# A nanobody against ribosomal silencing factor RsfS

The binder covers a surface of RsfS from Spirochaetota where a helical stretch meets strands and loops, with aromatic and aliphatic side chains lying among charged ones. All structures and binding outcomes here come from computational prediction, not measurement.

Target: MEKTVSLRDAAVQLGKLVQDHKGVDVVVLDVTGRNSWADYFVIATVTSGAHSRGLQKNIYEQLKALDLEIHPARRKLPDGDEWTLIDLGPVIVHLMTPMARGFYDLEKLWFGAPNLLAE

Starting nanobody: QVQLQESGGGLVQAGGSLRLSCAASGTIFSNLSMGWYRQAPGKERELVAGIRPDGITHYADSVKSRFTISRDNAKNTVYLQMNSLKPEDTAVYYCAAFLYDGEINFYWGQGTQVTVSS

Computed backbone of the complex, before any changes:
Amino acid sequence: MEKTVSLRDAAVQLGKLVQDHKGVDVVVLDVTGRNSWADYFVIATVTSGAHSRGLQKNIYEQLKALDLEIHPARRKLPDGDEWTLIDLGPVIVHLMTPMARGFYDLEKLWFGAPNLLAE
Amino acid sequence: QVQLQESGGGLVQAGGSLRLSCAASGTIFSNLSMGWYRQAPGKERELVAGIRPDGITHYADSVKSRFTISRDNAKNTVYLQMNSLKPEDTAVYYCAAFLYDGEINFYWGQGTQVTVSS
């Protein structure tokens, strides 16, 4: 019997997985109804390109268990390791270096969105 | 549609300086986060400096203290002052604008070559 996971729970579990693999300042934002293309953002700071690639591998290994699948990215980002976007359909994962996270400042654009990892 | 035009690239000796300019049109400039990216031969494009609408700046470690990004909202222009240039700074430099209005929007200039000779 396969476990059924709600989308909200899947986003939270991804956030916790990223924390467990040393993602820094992880947030899971509920942006449902605040944009036209996603319901949840998982945002984290990574310390290096190698850290980012390791996190990506761990995320990919868990997608089936979370009833998620990777999509071709619907957004074109700059090359390099500064900002990686993983498009999982209604859940979007953003992995950023500290510089990129400060510059792009995605959380500020969603001010007031609940952070599901905050108590 | 946002249009970006870079200028100011060229050939310079190591230790020298250049100032890049990027003029923007087609949107409200004061709402844009502006950045300079560079791509050296055989490497991926990297963000070297950024400036947000509120004026806060960010720099890659490789250029910190040598490069200064600034913006002039009255002229719809962002600048990159590059001092103490090194051969390692040789690259095509791209101006980019970032806007998040419910969607992620990047706008790119055509690039300007900076070559630093020793």

Numbering runs sequentially along each chain, not by an antibody scheme. Each step makes substitutions in the binder and compares the result with the reference, the best design so far.

## The CDR2 and CDR3 contacts

With H58E, F98I and G102A, is binding tightened or loosened? Greatly loosened, by the look of the prediction. In the starting design, H58 rests against target M99, G102 and F103, F98 meets target W83, Y104 and L106, and the backbone of binder G102 hydrogen-bonds to target W37. The variant has no reliable placement, so any explanation is inference: a charge beside nonpolar groups, a lost ring and a less flexible loop could each contribute.

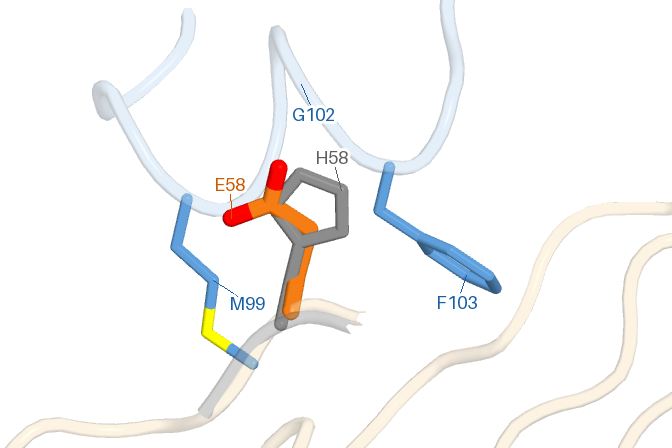
H58E beside target M99, G102 and F103, with the old side chain gray, the new one orange and target residues blue. In every panel, a dashed line is a polar contact in that particular model; the description keeps to bonds found in a majority of the models.

If H58I, Y100I and I104D were the only differences, would binding stay the same? No, it is predicted to fall sharply, with no dependable docking. Binder Y100 spans target W37, F41, L106, L109 and W110, a patch isoleucine probably covers less well. Aspartate at 104 would put a charge where isoleucine touches target W83.

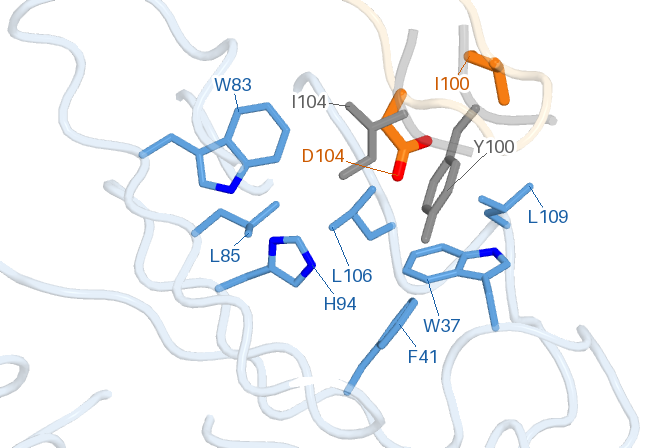
Y100I and I104D with target W37, F41, W83, L85, H94, L106 and L109.

Is the Y59L, F98H, I104M variant a stronger binder or a weaker one? A much weaker one, as modelled, and its position is uncertain. Binder Y59 only grazes target M99, whereas F98 and I104 both lean on target W83. A polar histidine and a flexible methionine may serve that tryptophan less well.

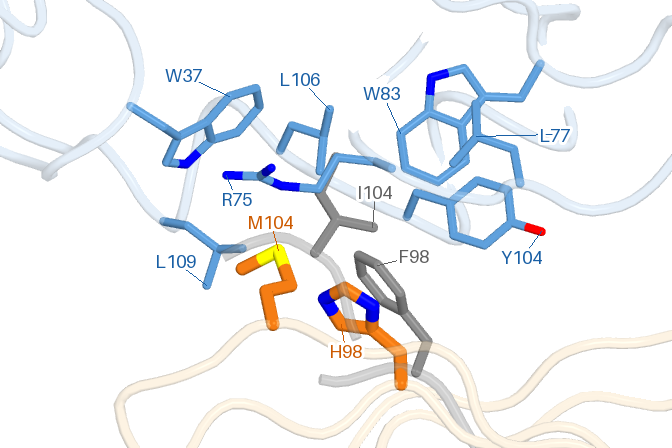
I104M and F98H, laid onto the reference pose, with target W37, R75, L77, W83, Y104, L106 and L109.

What do D54A, Y59I and F106M do to binding? They are predicted to impair it severely, leaving no trustworthy arrangement. Alanine cannot keep binder D54's salt bridge to target K108, and methionine lacks the flat ring that F106 sets against target P78, W83 and Y104. Either loss could matter.

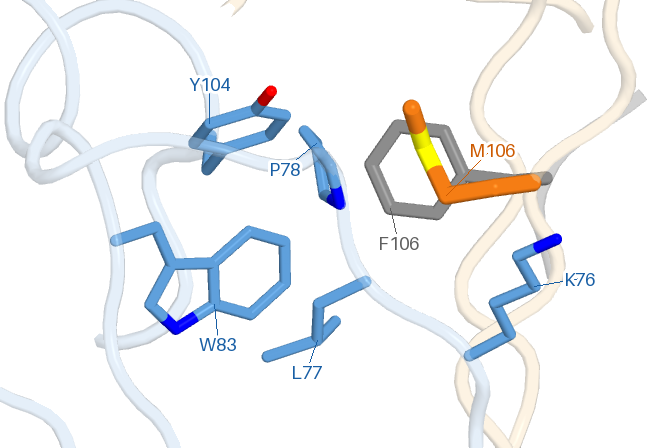
F106M with target K76, L77, P78, W83 and Y104.

## Around the target's F103

If the binder carried G50A and F106G, would binding get stronger? No, it is expected to weaken greatly, and no convincing complex emerges. Glycine removes the whole side chain at 106, probably leaving a gap beside target P78 and W83. Alanine adds a methyl at 50, where the binder skims target F103 and room may be scarce.

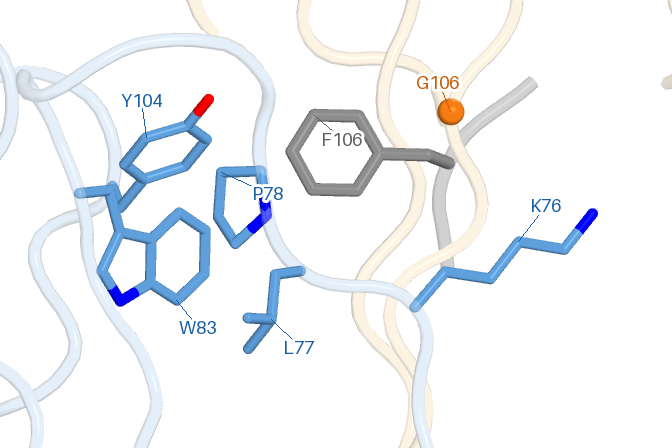
F106G with target K76, L77, P78, W83 and Y104.

Do S33A, G50A and F98M leave the target more firmly bound? No, far less firmly in the prediction, with the docking unresolved. Binder S33, which touches target F103, loses its hydroxyl, and position 50 again grows. Methionine keeps 98 nonpolar but may not replace a ring among target W83, Y104 and L106.

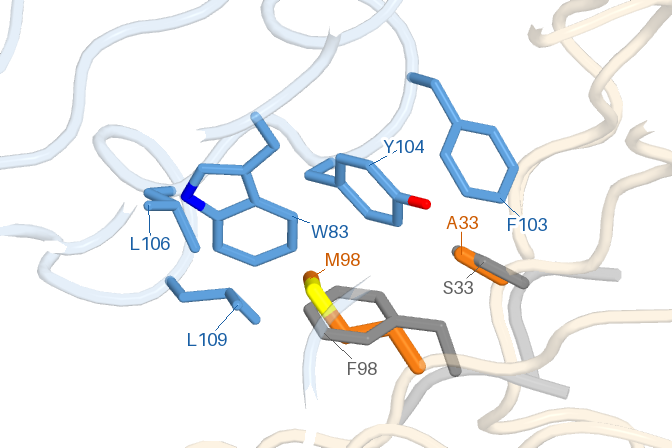
F98M and S33A with target W83, F103, Y104, L106 and L109.

Do S33T, G35V and D54R tighten or loosen the hold? They loosen it greatly, by prediction, and no placement is credible. Branched side chains at binder 33 and 35 may crowd target F103, while arginine at 54 replaces attraction to target K108 with likely repulsion.

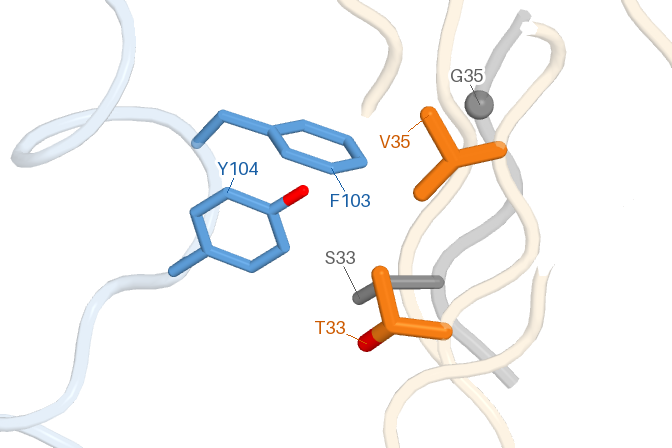
G35V and S33T with target F103 and Y104.

Would binding be unchanged by R52K, Y100E and F106P? No, computed binding drops steeply, without a settled pose. Binder R52 forms a salt bridge with target D105 and a hydrogen bond to the backbone of target G102; lysine keeps the charge but perhaps not the geometry. The other substitutions remove rings from nonpolar contacts, and proline also constrains the backbone.

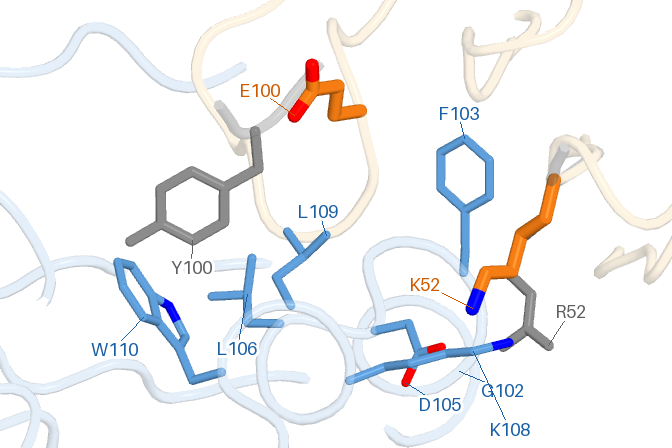
Y100E and R52K, laid onto the reference pose, with target G102, F103, D105, L106, K108, L109 and W110.

## CDR1 and the CDR3 loop

Do S33K, E103Y and I104F make a stronger binder or a weaker one? A stronger one, as predicted, and it becomes the reference. Binder K33 keeps contact with target F103 and reaches target Y104, hydrogen-bonding to its backbone. Binder Y103 lies against target R75, which glutamate hardly reached. Where I104 met only target W83, F104 also meets W37, R75, L77, L85 and H94, suggesting that the ring fills available space.

Elsewhere, the backbone of binder G102 bonds to target R75 and F106 gains target L77, while Y100 leaves target W37. The credit cannot be divided among the substitutions.

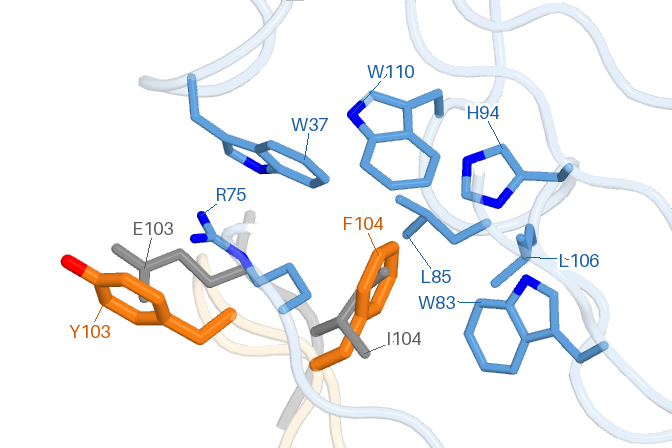
I104F and E103Y with target W37, R75, W83, L85, H94, L106 and W110.

What is the effect of K33L and G50R? They badly impair predicted binding. Leucine still touches target F103 and Y104 but loses the backbone hydrogen bond. Arginine gains a salt bridge to target E82 and a hydrogen bond to target Y104, yet the binder shifts and its Y37 loses its own bond to that tyrosine. The new contacts apparently do not repay the disruption.

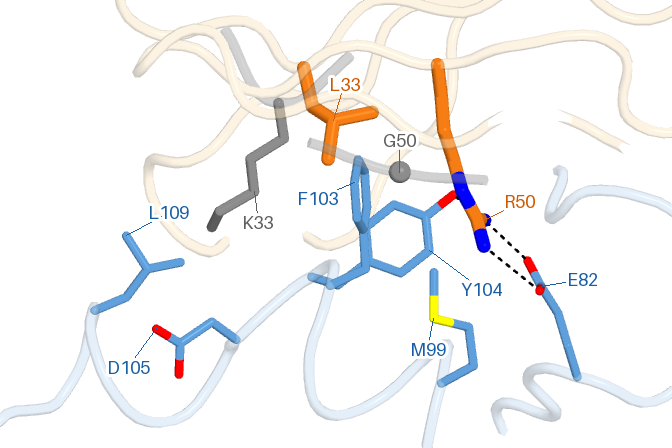
K33L and G50R with target E82, M99, F103, Y104, D105 and L109.

Would F98H and Y103S strengthen binding? No, it is predicted to weaken greatly, with no reliable pose. Histidine again brings polarity to target W83 and Y104, and serine is probably too short to cover target R75 as tyrosine does.

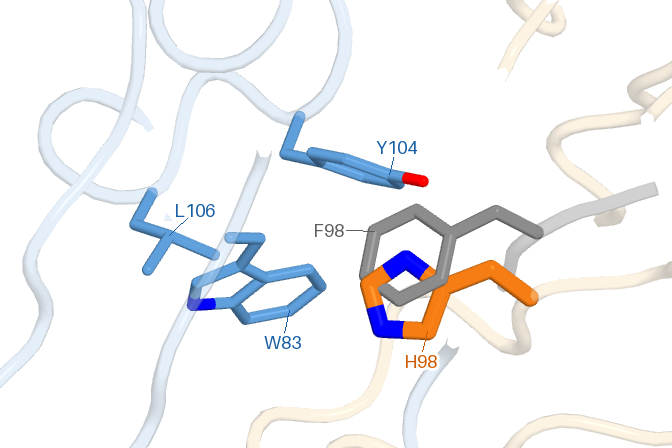
F98H with target W83, Y104 and L106.

Is the target held more firmly with G35Y, Y100M and F104Y? No, much less firmly, as computed, and the docking is uncertain. Tyrosine adds considerable bulk at binder 35, near target F103, and methionine removes the ring against target L109 and W110. A hydroxyl at binder 104 may also fit poorly among target W83, L85 and H94.

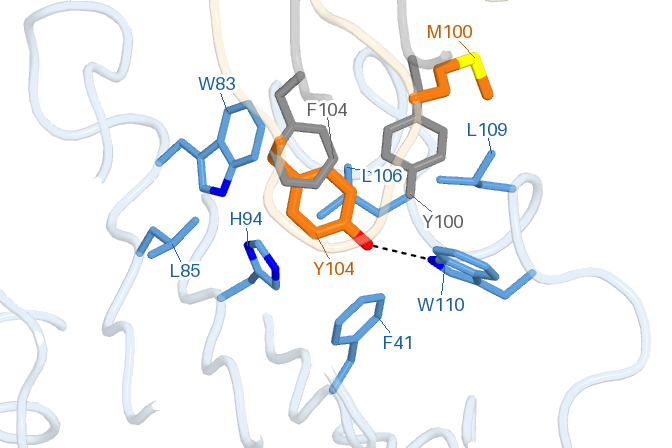
F104Y and Y100M with target F41, W83, L85, H94, L106, L109 and W110.

## The target's F103, Y104 and W83

With I51V and F98I, does binding tighten or loosen? It loosens, according to the prediction. Binder 51 remains marginal to target F103, but I98 gives up target W83 and Y104 and touches F103 instead. Binder F104 loses target W37 and L85 while gaining L106, and binder G102 loses its bond to target R75. New backbone bonds from binder R45 to target D79 and G80 seem not to compensate, suggesting that the ring at 98 helps seat CDR3.

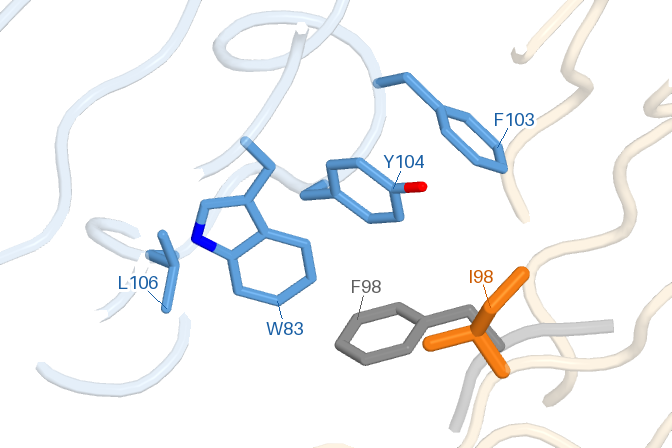
F98I with target W83, F103, Y104 and L106.

Would H58F and L99E leave binding the same? No, it is predicted to increase, and this variant becomes the reference. Binder F58 meets target M99, G102 and F103 just as histidine did, and binder 99 has no stable contact before or after. The contacts do not explain the gain, though phenylalanine may suit this nonpolar patch better.

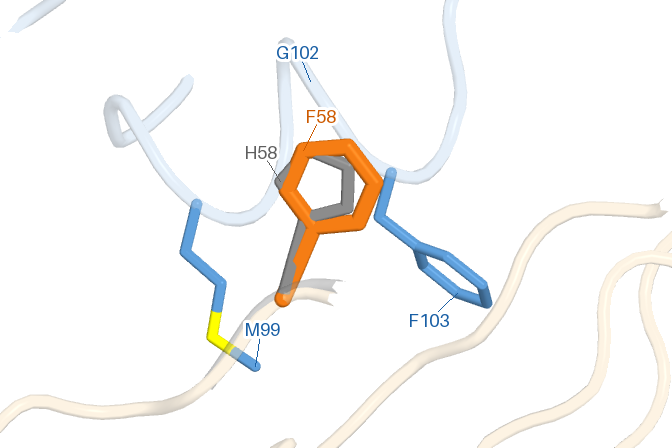
H58F with target M99, G102 and F103.

Is the G50I, F98T variant stronger or weaker than the reference? Far weaker in predicted binding, with no dependable placement. Isoleucine may crowd target M99 and F103, while small, polar threonine is unlikely to bridge target W83 and Y104.

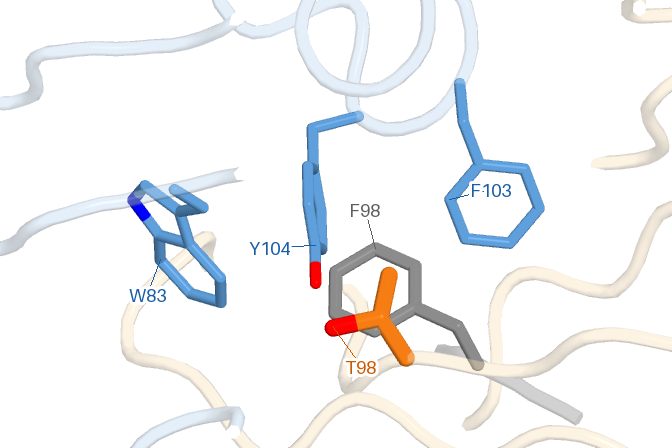
F98T with target W83, F103 and Y104.

How do M34Y, I51M and F106W affect binding? They improve it, as modelled, and are carried forward. Binder 34 and 51 still only brush target F103. Tryptophan keeps phenylalanine's contacts with target L77, P78, W83 and Y104 and adds a hydrogen bond to Y104, a plausible but unisolated source of the gain. Binder L47 also gains target Y104, while Y37 leaves target P78 and E44 loses its bond to target G80. An unfavorable pairing of binder E46 with target E82 disappears.

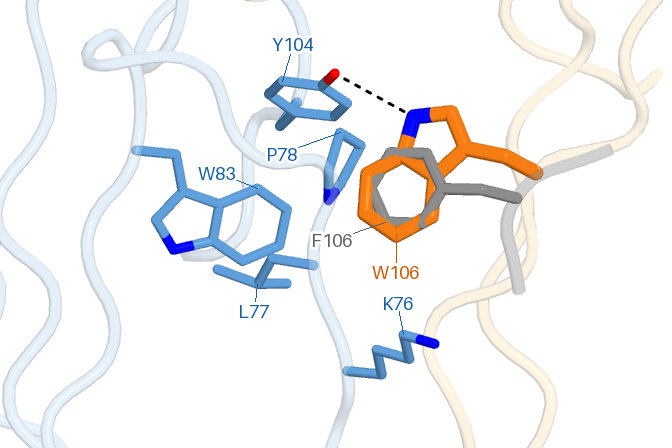
F106W with target K76, L77, P78, W83 and Y104.

## What the target favors

The best design carries S33K, M34Y, I51M, H58F, L99E, E103Y, I104F and F106W. It is predicted to bind far better than the start, with a confidently modelled interface.

Final nanobody: QVQLQESGGGLVQAGGSLRLSCAASGTIFSNLKYGWYRQAPGKERELVAGMRPDGITFYADSVKSRFTISRDNAKNTVYLQMNSLKPEDTAVYYCAAFEYDGYFNWYWGQGTQVTVSS

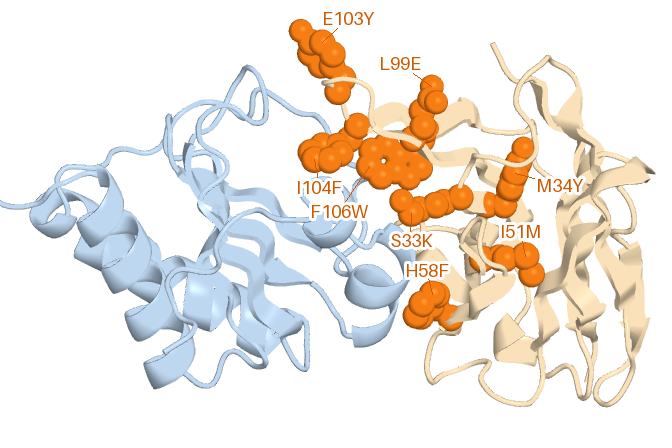
The whole final complex, with the target pale blue, the binder pale orange and side chains that differ from the start as orange spheres.

The predictions favor an aromatic CDR3: binder F98, F104 and W106 around target W83, Y100 against target L109 and W110, and Y103 along target R75. Binder F58 and L47 cover target F103. Polar anchors complete the fit, with binder K33, Y37 and W106 hydrogen-bonding to target Y104, and R52 pairing with target D105.

The predictions disfavor variants that give up the rings at binder 98, 100 or 106, enlarge its glycines at 35 and 50, or put acids against nonpolar patches. Because every step combines substitutions, these are recurring associations rather than isolated effects.